The binder covers a largely nonpolar surface on an SRPBCC family protein from a Solirubrobacterales bacterium. A helical stretch rich in leucine and alanine, with two arginines, forms much of the site, and neighboring strands and loops complete it.

The target sequence is: MGDVVSQSIEIDAPIERVWDVVMDPDRLGEWVTIHEEVSDLPAGDLHKGSRFSQRLKLKGVPLKVRWEITECDPPNEALWMGEAAAGAKARIAYELSERDGVTVFGYENEFELPAGRLGKLAGRAFNAMSGDREAELSLARLKKVVEGG

The starting design, a 64-residue minibinder, is: SEEDKDLDFSEEYYELMRNIYKAFKKKLKEGEGISDEARKLQEKAIKAKERYFKKFKKYKKAQQ

All structures and effects on binding described here are computed, and none has been tested experimentally.

Round 1 makes L16M in the binder's first helix and K49L in its second. The starting design cannot be placed reliably on the target, so neither original residue has known partners. After these mutations, the binder is predicted to show a large gain in affinity, and the variant becomes the current lead. Met16 lies against target Leu63, Ala85 and Ala86, and Leu49 against target Leu118. A flexible methionine and the removal of a charge both plausibly suit these nonpolar patches, though their contributions cannot be separated.

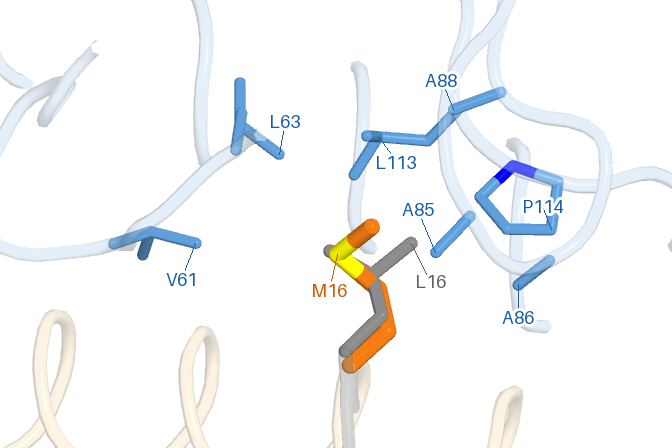
L16M near target Leu63, Ala85, Ala86 and Pro114, with the old side chain gray, the new one orange and target residues blue. Each close-up shows one of several predicted models, with close polar atoms joined by dashes; a bond that most other predictions lack is treated as absent in the text.

Round 2 makes I20L in the first helix, where isoleucine touches target Val61 and Leu113. In the model, this mutation seems favorable to binding, and it is carried forward. Leu20 keeps Leu113 and exchanges Val61 for target Phe126, while binder Met16 gains target Pro114. Branching farther from the backbone may help leucine reach the aromatic ring.

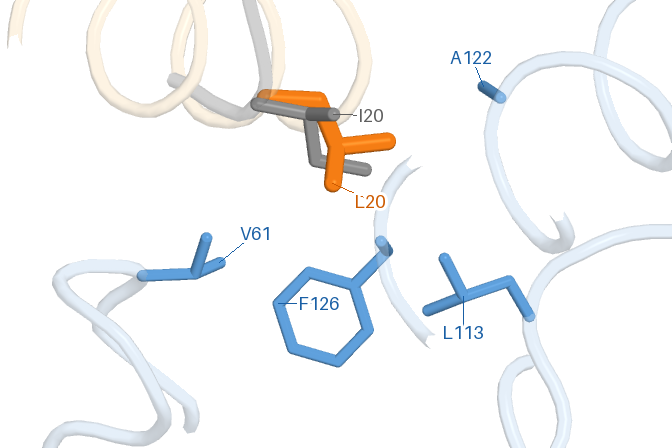
I20L among target Val61, Leu113, Ala122 and Phe126.

Round 3 makes A38V in the second helix, where alanine rests on target Ala128. With this change, predicted affinity stays about where it is, and the current lead stands. Valine meets the same residue, so its extra carbons apparently add little.

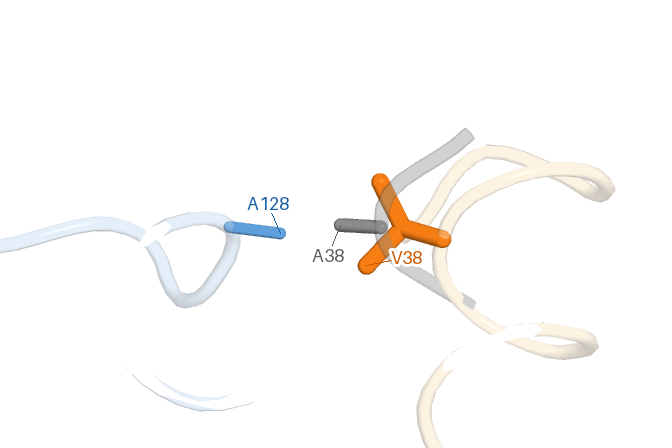
A38V beside target Ala128.

Round 4 pairs M17Y with I34L. Binder Met17, in the first helix, touches target Leu118, while Ile34, in a loop, has no lasting partner. Predicted affinity for the variant goes down. Tyr17 covers target Leu118 and Gly119, and Leu34 stays unengaged. Binder Tyr13 loses its hydrogen bond to the Gly119 backbone and Met16 leaves target Pro114, losses that may outweigh the added packing.

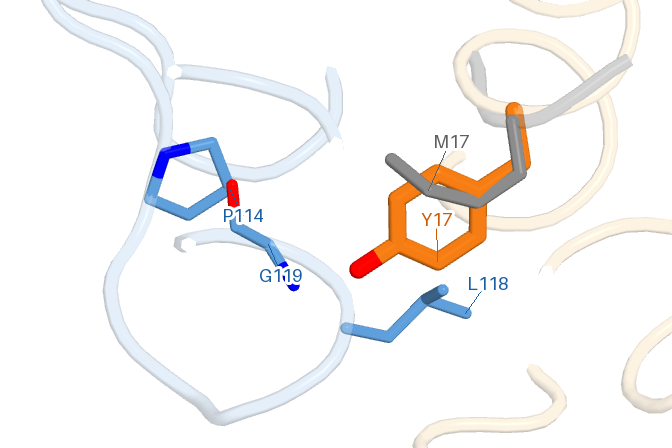
M17Y near target Pro114, Leu118 and Gly119.

Round 5 makes Y13I, replacing the first-helix tyrosine that lies on target Ala86 and Pro114 and bonds to Gly119. After this mutation, the binder is expected to lose affinity relative to the current lead. Isoleucine keeps both packing partners but has no hydroxyl for the hydrogen bond, the likely cost. Binder Met16 also leaves target Ala85, and a new salt bridge from binder Asp6 to target Arg117 does not compensate.

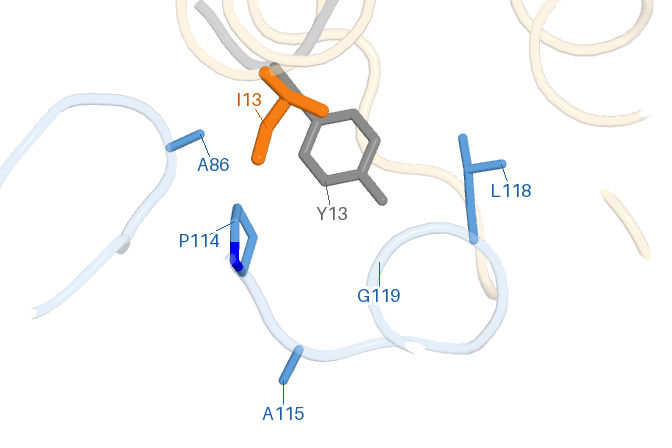
Y13I with target Ala86, Pro114 and Gly119.

Round 6 combines F24Y and L41Y. In the first helix, Phe24 nestles among target Ala122, Ala125, Phe126 and Met129; in the second, Leu41 meets target Arg124 and Ala125. Modeled in the current lead, the pair seems strongly unfavorable to binding. Tyr24 hydrogen-bonds to the backbone of Ala122 and Phe126, Tyr41 adds target Ala128, and binder Lys27 leaves Met129. The added contacts do not explain the result, although crowding or the cost of burying hydroxyls might.

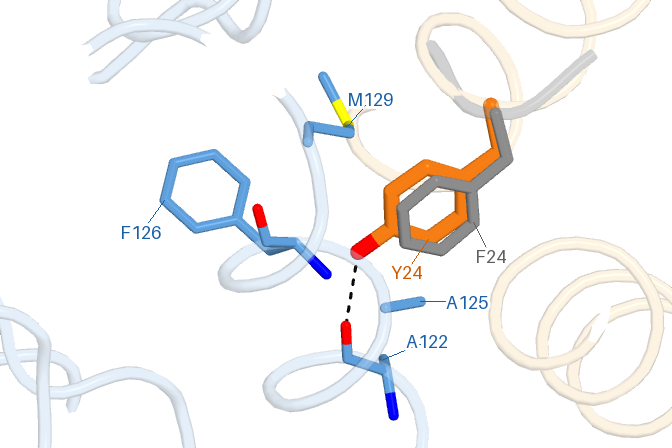
F24Y among target Ala122, Ala125, Phe126 and Met129.

Round 7 makes E12N and K27L in the first helix. Glu12 lies against target Ala85 and Ala86 and hydrogen-bonds to the latter's backbone, while Lys27 touches target Met129. With both changes, affinity is expected to decrease. Leu27 keeps Met129, but Asn12 only grazes Ala86. Asparagine may be too short to replace glutamate, though its effect is not isolated.

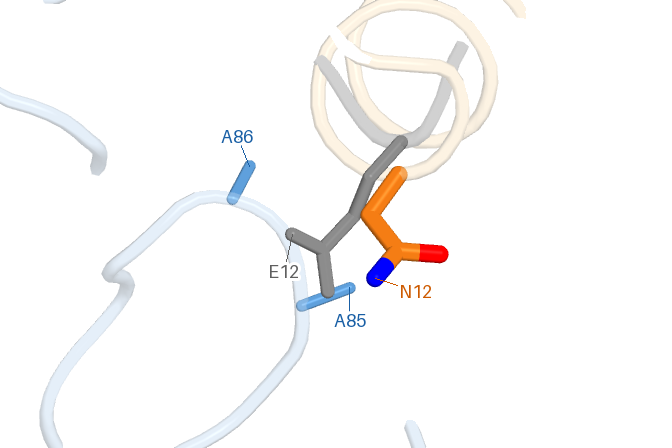
E12N beside target Ala85 and Ala86.

Round 8 makes Y13L and L41D, replacing the tyrosine bonded to target Gly119 and the leucine on target Arg124 and Ala125. Predicted affinity falls sharply. Both new residues keep their packing partners, but the hydrogen bond disappears, and binder Met16, Lys27 and Ala38 lose contacts. Aspartate forms no salt bridge with Arg124, so its charge may be poorly accommodated.

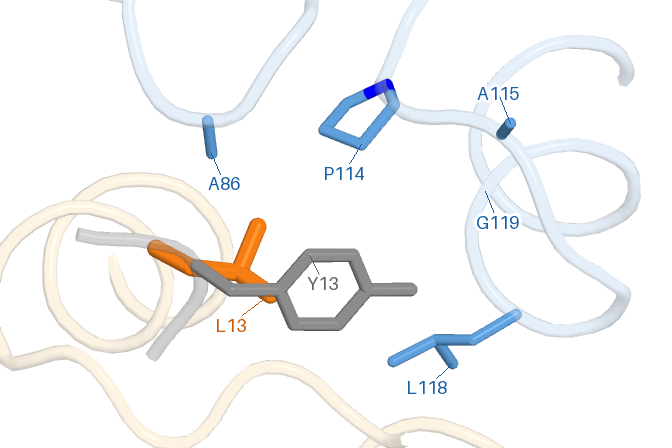
Y13L near target Ala86, Pro114 and Gly119.

Round 9 combines M17I, at a contact with target Leu118, and F24L, at the ring lying among target Ala122, Ala125, Phe126 and Met129. After these mutations, the binder shows a computed loss in affinity. Ile17 retains Leu118, whereas Leu24 gives up Ala122 and Phe126. Leucine probably fills this space less completely, although position 17 may share responsibility.

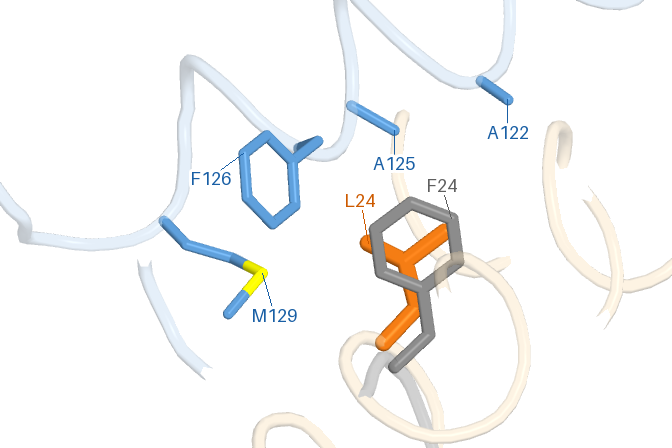
F24L with target Ala122, Ala125, Phe126 and Met129.

Round 10 makes K44R in the second helix, where lysine leans on target Leu121. The mutation seems inconsequential for predicted binding and is not kept. Arginine preserves the contact, presumably through a similar hydrocarbon stem, and brings its positive charge near target Arg124 without an evident net penalty.

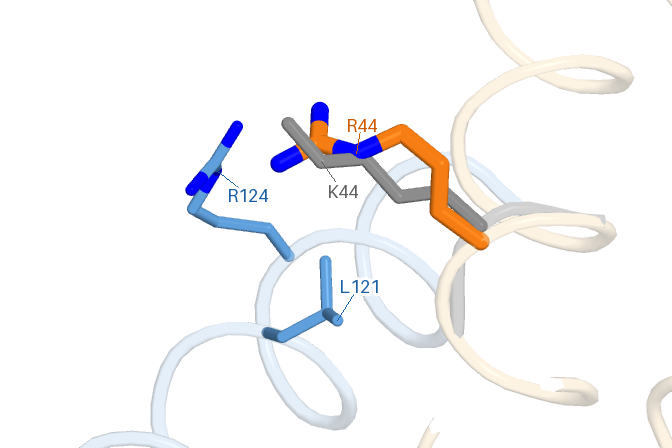
K44R near target Leu121 and Arg124.

Round 11 joins Y13L to the reversal L20I. Binder Tyr13 supplies the bond to target Gly119, and Leu20 touches target Leu113 and Phe126. With these replacements, the prediction is that affinity will decrease. Ile20 keeps both partners and adds target Val61, but Leu13 cannot form the hydrogen bond, and binder Met16 and Phe24 lose some packing. The earlier single mutations at these positions suggest that both changes contribute.

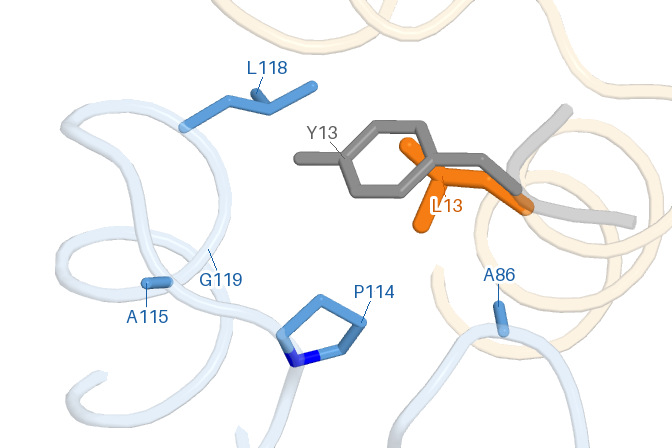
Y13L alongside target Ala86, Pro114, Leu118 and Gly119.

Round 12 makes E2Y and E12F. Binder Glu2, in a loop, just brushes target Arg117, while Glu12 engages target Ala85 and Ala86. Computed affinity for the variant drops steeply. Tyr2 remains marginal, and Phe12 keeps only Ala85, with no backbone bond. Binder Tyr13 also loses its hydrogen bond and Met16 part of its packing, suggesting that a ring at position 12 unsettles its helical neighbors.

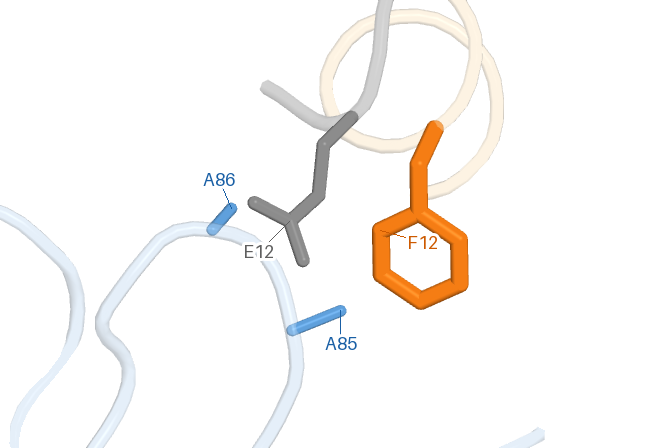
E12F beside target Ala85 and Ala86.

Round 13 combines L7R, M17Y, L41Y and L49Y. Binder Met17 and Leu49 rest on target Leu118, which the loop residue Leu7 skims, and Leu41 meets target Arg124 and Ala125. After these mutations, the binder is predicted to show a large loss in affinity. Arg7 has no stable partner, while the tyrosines keep the old contacts, Tyr17 adding target Pro114 and Tyr41 a hydrogen bond to Arg124. Binder Tyr13, however, loses its bond to target Gly119, and Lys27 leaves target Met129. The combined bulk may disturb the fit.

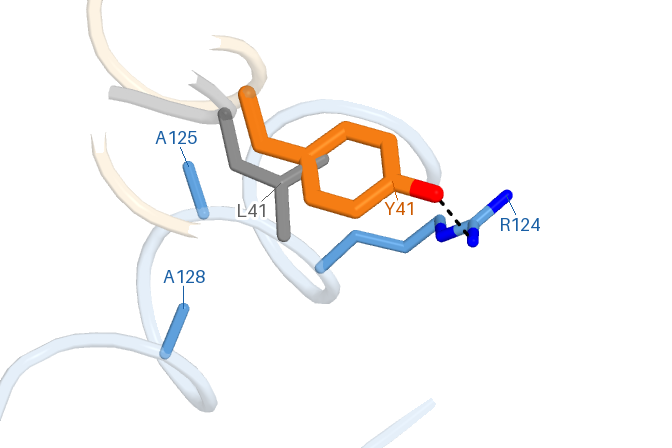
L41Y with target Arg124, Ala125 and Ala128.

Round 14 makes E2R, reversing a charge that only brushes target Arg117. Placed in the current lead, it seems to make little difference to modeled binding, and glutamate is retained. Arg2 finds no lasting contact, consistent with a peripheral position.

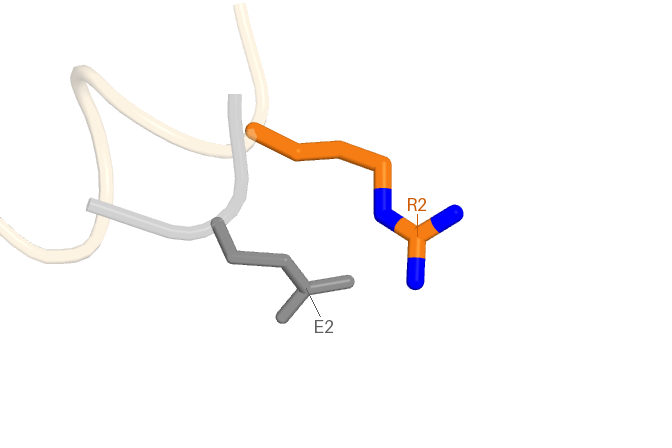
E2R, with the old binder laid onto the new pose and no target residue close enough to draw.

Round 15 makes A45L in the second helix, where alanine lightly touches target Leu121, Ala122 and Ala125. Predicted affinity for this variant declines. Leucine presses more fully on those residues, but binder Tyr13 loses its hydrogen bond, Leu20 trades target Leu113 for Val61, and Phe24 leaves Ala122. The larger side chain probably acts as a wedge, improving local contact at the expense of the wider interface.

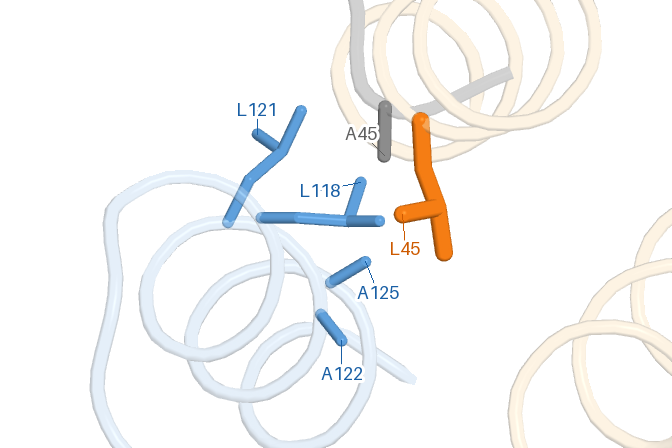
A45L among target Leu118, Leu121, Ala122 and Ala125.

Round 16 combines F9Y, M17Y, N19H and Q42L. Binder Phe9 lies in a loop without a steady partner, while the helical residues Met17, Asn19 and Gln42 touch target Leu118, Pro62 and Met129, respectively. Predicted affinity goes up, and this variant becomes the current lead.

Tyr9 stays unengaged, His19 keeps Pro62, and Leu42 adds target Ala125 to Met129. Tyr17 covers target Leu118 and Gly119 and takes over the hydrogen bond to the Gly119 backbone, while binder Tyr13 now bonds to the backbone of target Ala86. In rounds 4 and 13, the same M17Y mutation accompanies loss of the Gly119 bond with no replacement. The new arrangement and the more hydrophobic residue 42 are both plausible benefits, but no single mutation can be credited.

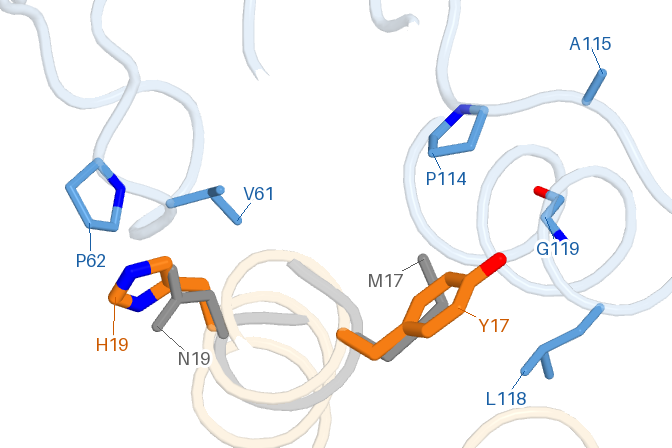
M17Y and N19H near target Pro62, Pro114, Leu118 and Gly119.

Round 17 makes E3D in the binder's N-terminal loop, where glutamate lies against target Leu121. After this mutation, the binder is expected to show lower affinity than the current lead. Asp3 leaves Leu121 and only skims target Arg117. Since the charge is unchanged, the shorter reach is the likely cause.

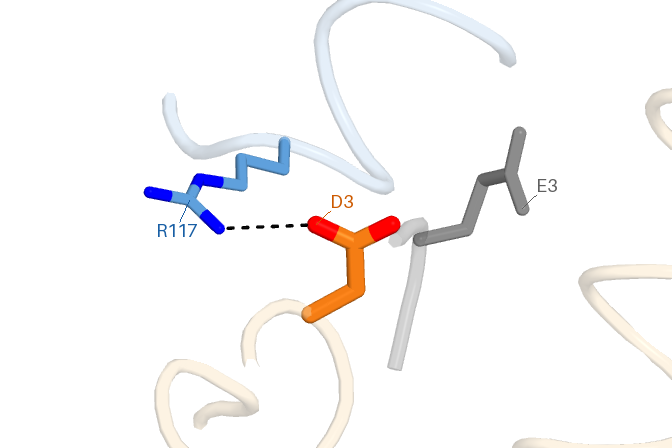
E3D near target Arg117, with the old binder laid onto the new pose.

Round 18 makes L42K and L49F in the second helix, replacing leucines that cover target Ala125 and Met129, and target Leu118, respectively. Together they seem strongly unfavorable to predicted binding. The variant cannot be positioned with confidence, so its contacts are unknown. A charge on a nonpolar patch, an oversized ring, or both could be responsible.

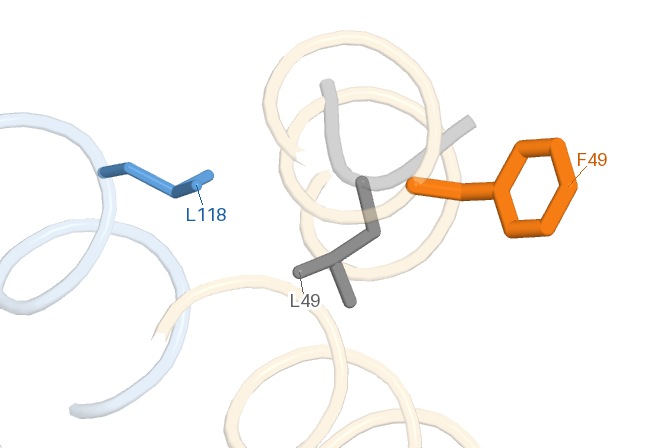
L49F beside target Leu118, with the variant laid onto the earlier design's pose.

Round 19 combines K5E, H19F, L20I and G33Y. In the binder's loops, Lys5 sits near the like-charged target Arg117 and Gly33 has no regular partner; His19 touches target Pro62, and Leu20 target Leu113 and Phe126. With these changes, affinity is predicted to decrease. Glu5 and Tyr33 make no lasting contact, Phe19 keeps Pro62, and Ile20 trades Phe126 for target Val61. Binder Glu12 loses its packing on target Ala86, and Tyr13 its bond there. Undoing round 2 probably contributes, though the other mutations may too.

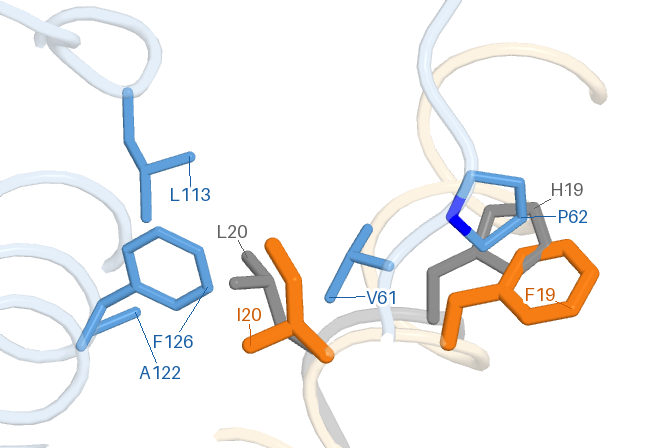
L20I and H19F with target Val61, Pro62, Leu113 and Phe126.

The best design overall is that of round 16, carrying F9Y, L16M, M17Y, N19H, I20L, Q42L and K49L. Its interface is confidently modeled, and its predicted binding is far better than that of the starting design.

Its sequence is: SEEDKDLDYSEEYYEMYRHLYKAFKKKLKEGEGISDEARKLLEKAIKALERYFKKFKKYKKAQQ

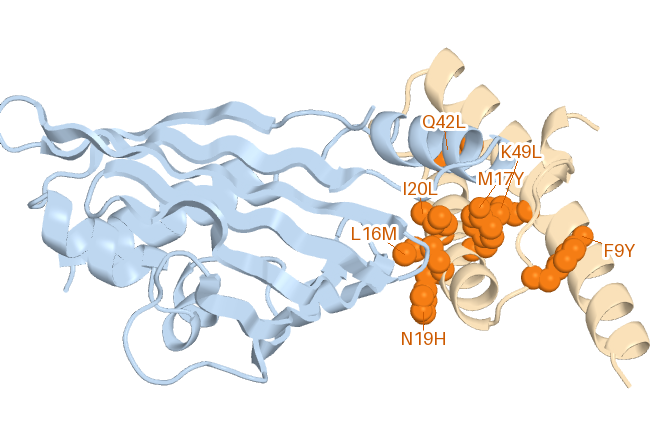
The final complex, with the target pale blue, the binder pale orange and side chains that differ from the start as orange spheres.

The predictions favor closely fitted hydrophobic side chains on both binder helices. On the first, Met16 spans target Leu63, Ala85, Ala86 and Pro114, Leu20 reaches target Leu113 and Phe126, and Phe24 fills the space between target Ala122 and Met129. On the second, leucines at 41, 42 and 49 follow the target surface from Leu118 to Met129, with a small alanine at 45. Hydrogen bonds to the target backbone complete the fit, from binder Glu12 and Tyr13 to Ala86 and from binder Tyr17 to Gly119. Binder position 3 prefers glutamate's length, while positions 2, 38 and 44 tolerate the single changes tried.

The models argue against a bulky residue at binder position 45, an aliphatic one at 13 and isoleucine at 20. Less certainly, because the evidence comes from combined mutations, they disfavor replacing Glu12 or Phe24, charges at 41 or 42, and rings at 41 or 49. Added contact is expected to help most when it leaves the surrounding packing intact and the backbone of target Gly119 with a hydrogen-bond partner.